Engineer: The site on our target, bacterial hemoglobin, mixes nonpolar helical surface with polar side chains and exposed backbone. How does a nanobody cover the greasy parts while satisfying the polar ones?

The target sequence is: MLTERQISIVQSTWMQAAQQADAVAKLFYTRLFEIAPEVRPLFKGELEQQGRKLMAMLAVAVNGLPKLDQIVPAVQDLGRRHHEYGVEDEDYESVGEALLWTLEQGLGEAFTEEARDAWTLTYTTLADVMKAAAPSSAT

The starting nanobody is: QVQLVESGGGLVRTGGSLRLSCAASGSDLKINIMKWYRQAPGLQREWIATIYLFGNVNYASSVEGRFTGSRENEETVYLYLNNLEPEDTAVYYCEVRDLLRGRDYWGQGTQVTVSS

Co-folded model of the target and the binder:
Amino acid sequence: MLTERQISIVQSTWMQAAQQADAVAKLFYTRLFEIAPEVRPLFKGELEQQGRKLMAMLAVAVNGLPKLDQIVPAVQDLGRRHHEYGVEDEDYESVGEALLWTLEQGLGEAFTEEARDAWTLTYTTLADVMKAAAPSSAT
Amino acid sequence: QVQLVESGGGLVRTGGSLRLSCAASGSDLKINIMKWYRQAPGLQREWIATIYLFGNVNYASSVEGRFTGSRENEETVYLYLNNLEPEDTAVYYCEVRDLLRGRDYWGQGTQVTVSS
């Protein structure tokens, strides 16, 4: 469970990243496709538009952290859609790794061990909700 | 072709100040980390500062408190050199790491000479 301090850290570091949203999205996809090239076919359309959607979804998720129960239905719907597109449970680990790496490159020493732990818990909490919402019979 | 141009070096007296700049140009070099190094005669190149994509700056202990790095935009960073001492005499270099391609580029350097 995220603490108030962890939520504060995630939200403050997100504010810095969001000011560079296009760069964050490009770094994220570049890293993701480097470490997990097999997921590239899952991304349809122009990456610039997909990047803006990613940043908007992250903004909603990060802003909703104080009242996570209020965003759970949206996160569950996102998880079902990703499963429909062919995203597997293992892909969420690669996504998390790419996200953390991107934040580190952008923030430098401001991405402290405490910030990394807070972001890791944030991401894994959201990813677990997404994975749990997907149909389990086919996995 | 990527090009890096450092400028702002020169001769200054002890206690003086200078502002160095590094301008990068080239296609798709907007997502980067920029670093400052210096090399005094007969010594190895010394890392001074790293200016991250979001503008946060890390400094070497030898210059912390006297030098200030800043990012003007994706292509240009500054290094403000304050309270200069003769030991700061060196060629100052800029390095750009293209984060999308994982490649590093170097400028030609700019000379800083601090006289007594």

Analyst: Every structure and outcome here is computed from a modelled interface, not measured. Numbering is sequential along each chain, with no antibody scheme. At the start, the binder's CDR1 and CDR3 rest on the helix around target L27, while CDR2 reaches across target G106 and L107.

Engineer: The first candidate changes I to V at position 31 in CDR1 and F to M at position 54 in CDR2. What happens?

Analyst: The pair is predicted to weaken binding. Binder I31 lies against target A23, K26 and L27. Binder F54 covers target Q16, A17, Q20, V24, G106 and L107, with a backbone hydrogen bond to G106. The candidate has no reliable pose, and neither mutation can be singled out.

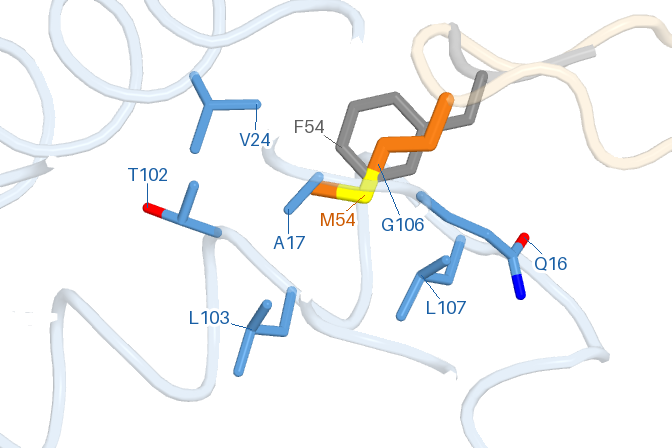
F to M at position 54 near target Q16, A17 and L107, with the old side chain gray, the new one orange and target residues blue. These views use one predicted model apiece and draw its polar contacts as dashes; the text goes by what most predictions agree on, which may be fewer bonds.

Engineer: What about I to V at position 33, L to W at position 53 and L to I at position 100, one in each CDR?

Analyst: That is predicted to be strongly deleterious. Binder I33 and L53 only graze the target, while L100 rests on target K26, L27 and T30. Tryptophan may be too bulky, but the new placement is uncertain.

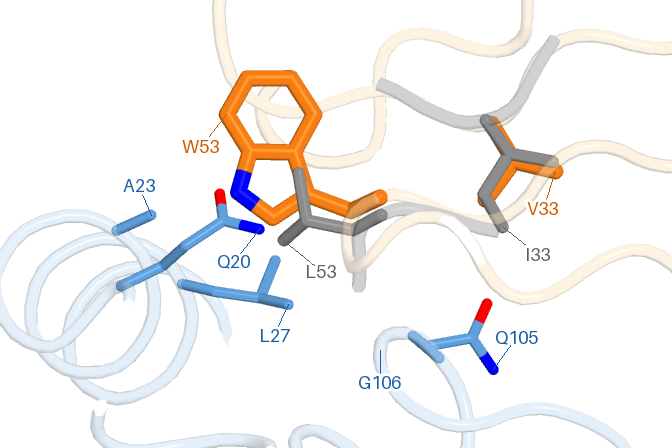
L to W at position 53 and I to V at position 33, near target A23, L27 and Q105.

Engineer: And Y to F at position 52, N to A at position 56 and L to F at position 100?

Analyst: Predicted binding weakens sharply. In CDR2, Y52 touches target G108, and N56 hydrogen-bonds to the backbone of target L107. Alanine cannot make that side-chain bond, a possible cost, though no dependable pose emerges.

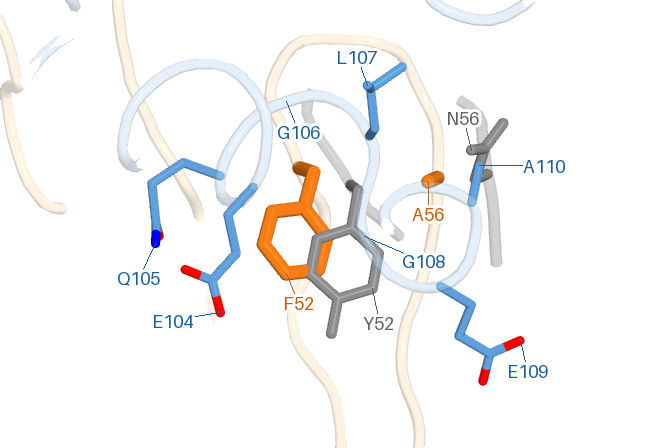
Y to F at position 52 and N to A at position 56, near target L107 and G108.

Engineer: Suppose we take F to L at position 54, with L to E at positions 99 and 100.

Analyst: This is predicted to be highly deleterious. Both CDR3 leucines lean on target L27, where burying charged glutamates is probably costly. The candidate's own contacts are unresolved.

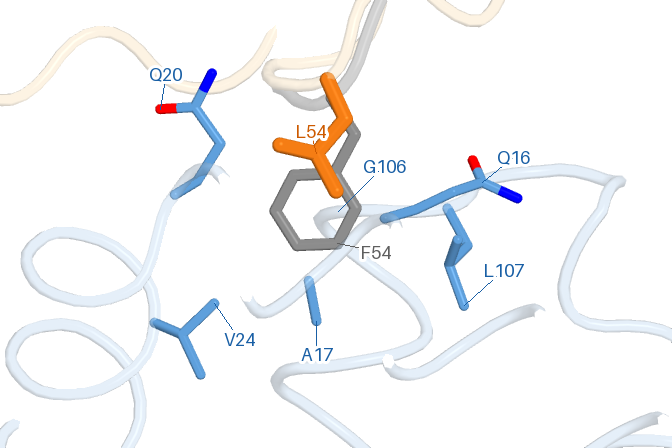
F to L at position 54, laid onto the earlier pose near target V24 and L107.

Engineer: How does L to I at position 100 fare alone?

Analyst: It is predicted to be beneficial and gives the new working design. Isoleucine stays hydrophobic but branches nearer the backbone. Of target K26, L27 and T30, it retains only K26 here, so the contacts do not explain the gain.

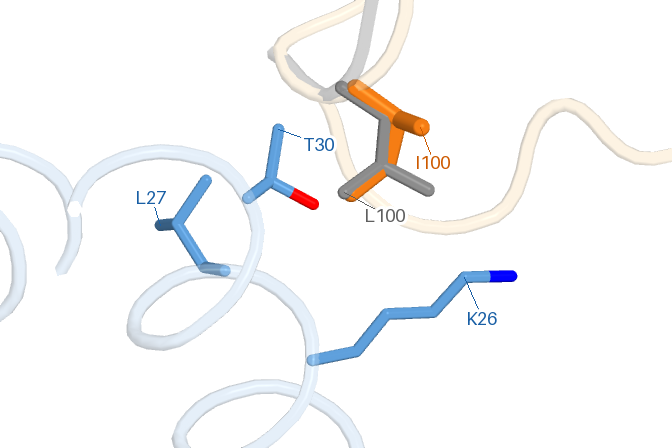
L to I at position 100, near target K26, L27 and T30.

Engineer: And F to M at position 54 alone?

Analyst: It is predicted to weaken binding greatly. A flexible chain replaces the ring spanning target Q16, V24 and L107, and no trustworthy pose remains. With these neighbours, the binder may depend on that ring.

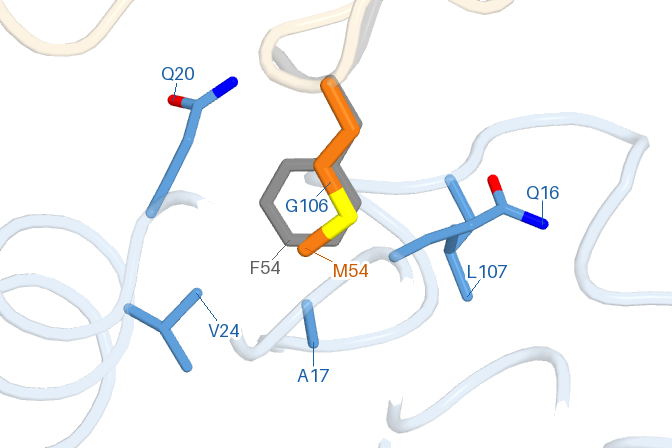
F to M at position 54, near target Q16, V24 and L107.

Engineer: What if I to V at position 31 and L to Y at position 53 accompany F to M at position 54?

Analyst: The prediction is again strongly deleterious. Binder positions 31 and 54, both in contact before, shrink while 53 grows, but the model cannot place them with confidence.

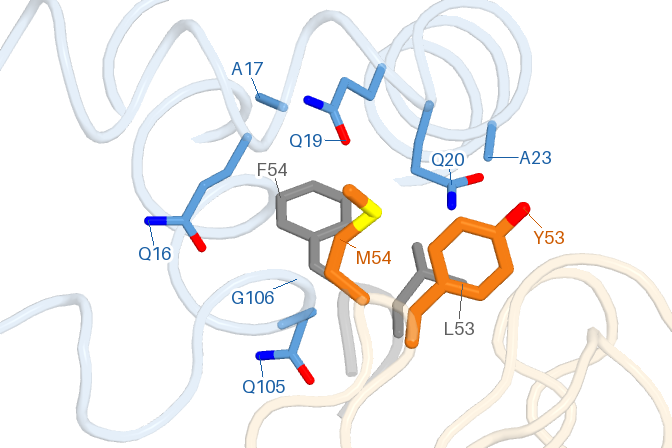
F to M at position 54 and L to Y at position 53, laid onto the earlier pose near target Q20 and G106.

Engineer: What does K to S at position 30, in CDR1, do?

Analyst: It is predicted to be deleterious. Neither lysine nor serine holds a lasting contact with the target, so the interface offers no explanation.

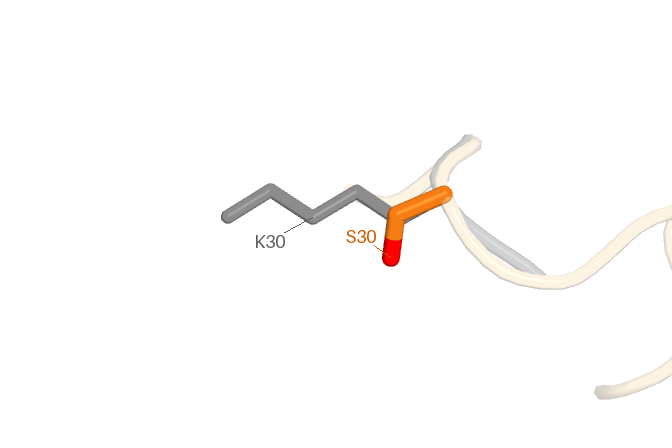
K to S at position 30, with no target residue close enough to draw.

Engineer: And L to Y at position 53 by itself?

Analyst: Binding is predicted to weaken substantially. Leucine only brushes target A23, L27, Q105 and G106. The larger ring may fit poorly in this version of the loop, though its placement is unsettled.

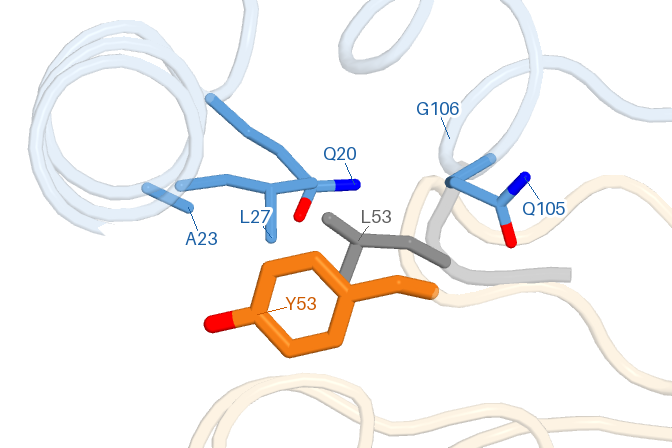
L to Y at position 53, near target A23, L27 and Q105.

Engineer: Now combine K to S at position 30, L to Y at position 53 and F to M at position 54.

Analyst: Together they are predicted to strengthen binding, although each is deleterious alone, and all enter the working design. Binder Y53 settles against target A23, L27, Q105 and G106 and hydrogen-bonds to the backbone of T102. Binder M54 keeps target Q16, A17, G106 and L107, giving up Q20, V24 and the G106 hydrogen bond.

Elsewhere, binder Y52 gains target Q105 and G106, binder L99 gains target W101, and binder N58 loses a hydrogen bond to target E109. Perhaps flexible methionine makes room for tyrosine. Yet that pair fares badly alongside binder K30 and V31, so CDR1 appears to matter too.

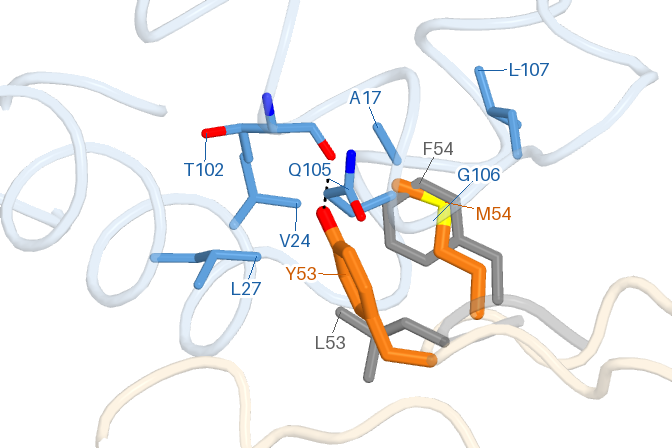
F to M at position 54 and L to Y at position 53, near target L27, T102 and G106.

Engineer: What follows from I to G at position 100?

Analyst: A large predicted weakening of binding. In the working design, I100 sits against target K26, L27 and T30, whereas glycine merely skims the last two. Lost hydrophobic cover and a looser loop are plausible causes.

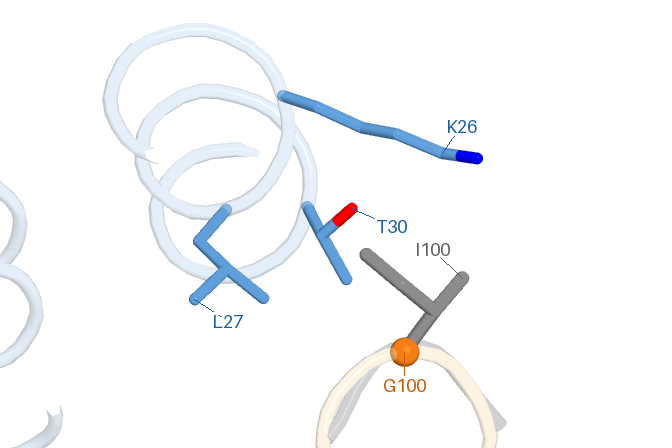
I to G at position 100, near target K26, L27 and T30.

Engineer: How about M to F at position 34, Y to L at position 53 and M to F at position 54?

Analyst: These are predicted to be strongly deleterious. Binder F54 recovers its old contacts, but L53 trades tyrosine's packing and bond to target T102 for a backbone bond to Q105. Binder Y52 and L99 lose their added contacts, while position 34 stays off the interface. The restored ring apparently cannot offset these losses.

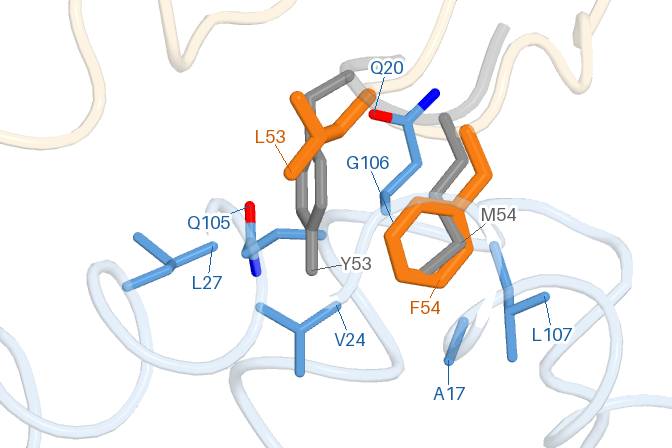
M to F at position 54 and Y to L at position 53, near target V24, Q105 and G106.

Engineer: And I to V at both positions 31 and 100?

Analyst: The pair is predicted to be beneficial and joins the working design. Binder V31 keeps target A23 but releases K26, and V100 only brushes target L27 and T30. Meanwhile, binder S30 gains a hydrogen bond to target K26, and binder M54 reaches target Q20. Shorter side chains may let the loops settle differently, but neither mutation earns separate credit.

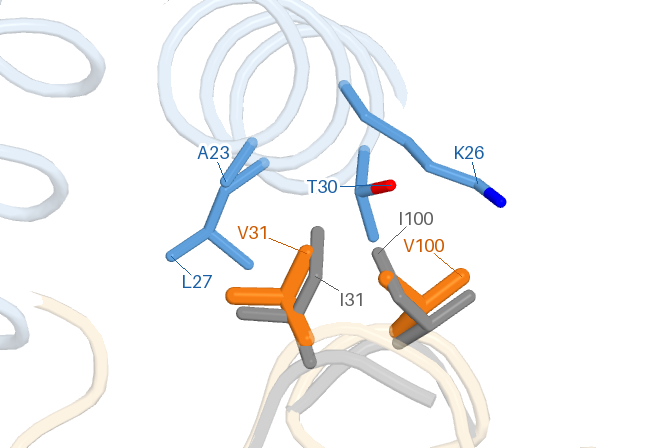
I to V at positions 31 and 100, near target A23, K26 and L27.

Engineer: Consider Y to L at position 53, M to F at position 54 and V to L at position 100.

Analyst: Predicted binding falls steeply. Binder F54, L100 and V31 touch more of the target, but L53 retains only target A23. Binder I33 loses target Q105, and binder Y52 exchanges target Q105 and G106 for L107. This suggests that the grip around target T102 and Q105 outweighs packing elsewhere.

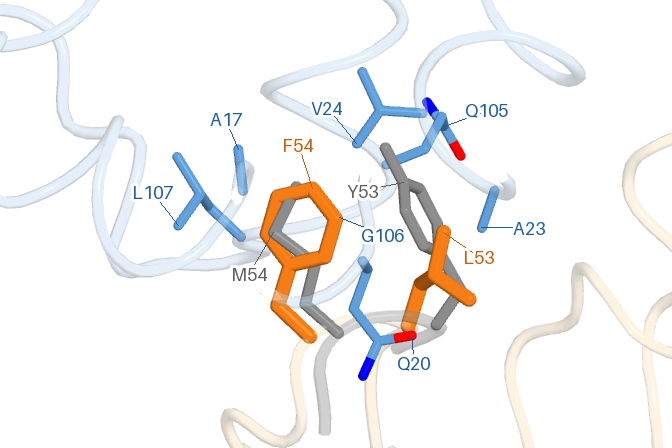
M to F at position 54 and Y to L at position 53, near target A23, Q105 and G106.

Engineer: What of M to F at position 34 in CDR1, with V to T at position 57 in CDR2?

Analyst: They are predicted to be neutral, so the working design stands. Neither position engages the target steadily, before or after.

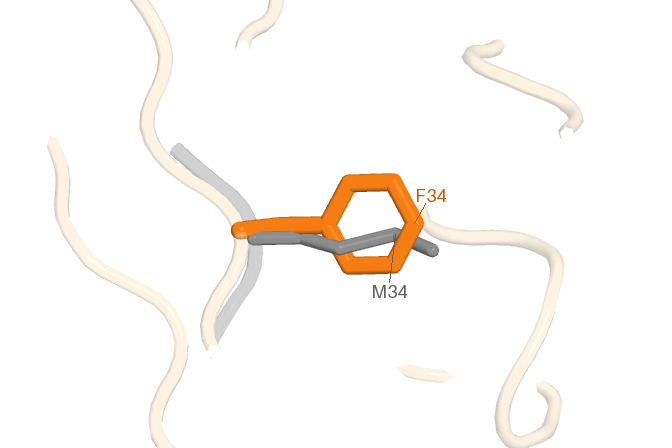
M to F at position 34, with no target residue near enough to show.

Engineer: And M to F at position 34 alone?

Analyst: It is also predicted to be neutral and is not kept. The residue remains out of contact. Binder S30 loses its bond to target K26, suggesting that this bond contributes little.

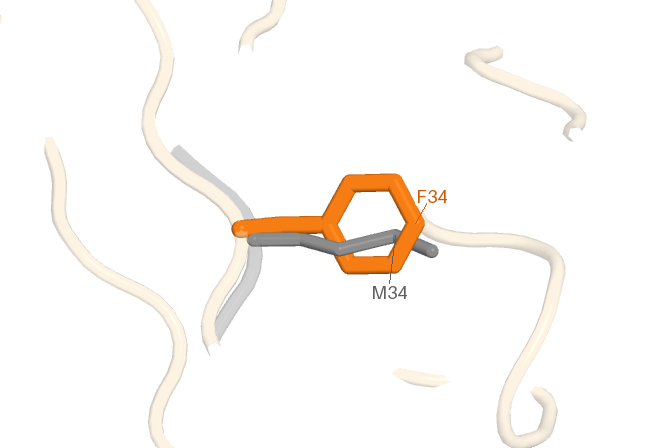
M to F at position 34, with no target residue in drawing range.

Engineer: What about Y to F at position 52 with V to L at position 100?

Analyst: That is predicted to weaken binding severely. Binder Y52, lying along target Q105, G106 and G108, loses its hydroxyl, while position 100 grows beside target L27. Without a credible pose, either could be responsible.

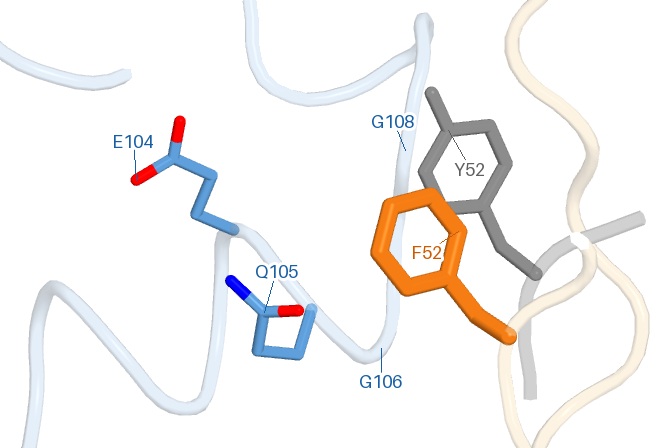
Y to F at position 52, near target Q105, G106 and G108.

Engineer: And Y to W at position 53, M to Q at position 54 and N to Y at position 56?

Analyst: The set is predicted to be highly deleterious. It removes the tyrosine bonded to target T102, makes position 54 more polar, and replaces the asparagine bonded to target Q16 and L107. Any could hurt, and the resulting pose is uncertain.

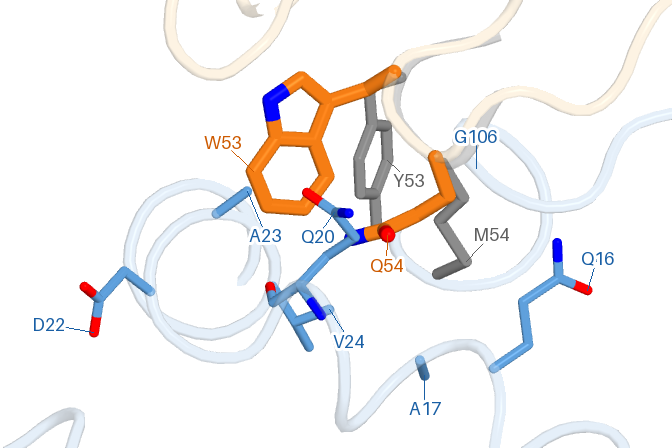
Y to W at position 53 and M to Q at position 54, laid onto the earlier pose near target Q20, A23 and G106.

Engineer: Which design comes out best overall?

Analyst: The one carrying S30, V31, Y53, M54 and V100, which has a confidently modelled interface and is predicted to bind far better than the start.

Its sequence is: QVQLVESGGGLVRTGGSLRLSCAASGSDLSVNIMKWYRQAPGLQREWIATIYYMGNVNYASSVEGRFTGSRENEETVYLYLNNLEPEDTAVYYCEVRDLVRGRDYWGQGTQVTVSS

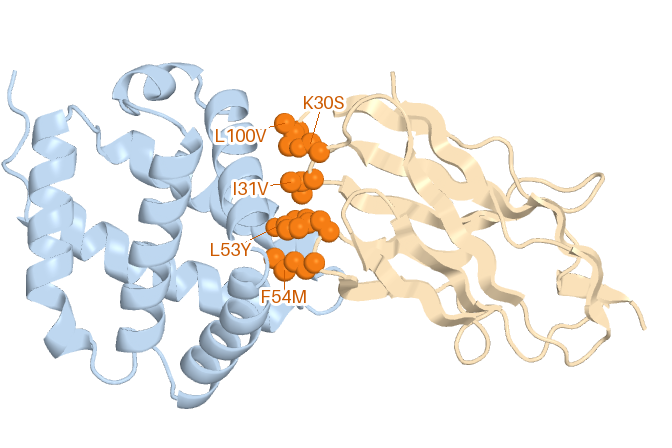
The whole final complex, with the target pale blue, the binder pale orange and side chains that differ from the start as orange spheres.

Engineer: So what does this target want from a binder?

Analyst: The predictions favor an interface carried by CDR2. Tyrosines at 52 and 53 cover target Q105 and G106, with Y53 bonding to the target backbone. Flexible, nonpolar M54 lies beside them, and N56 supplies further hydrogen bonds. Y53 and M54 are favored only together and alongside S30. Around them, the models favor hydrophobic L99 against target L27 and W101, and compact branched side chains at 31 and 100.

They disfavor glycine at 100 and, with less certainty because those mutations come in groups, glutamates at 99 and 100, tryptophan at 53, and replacing Y52 or N56.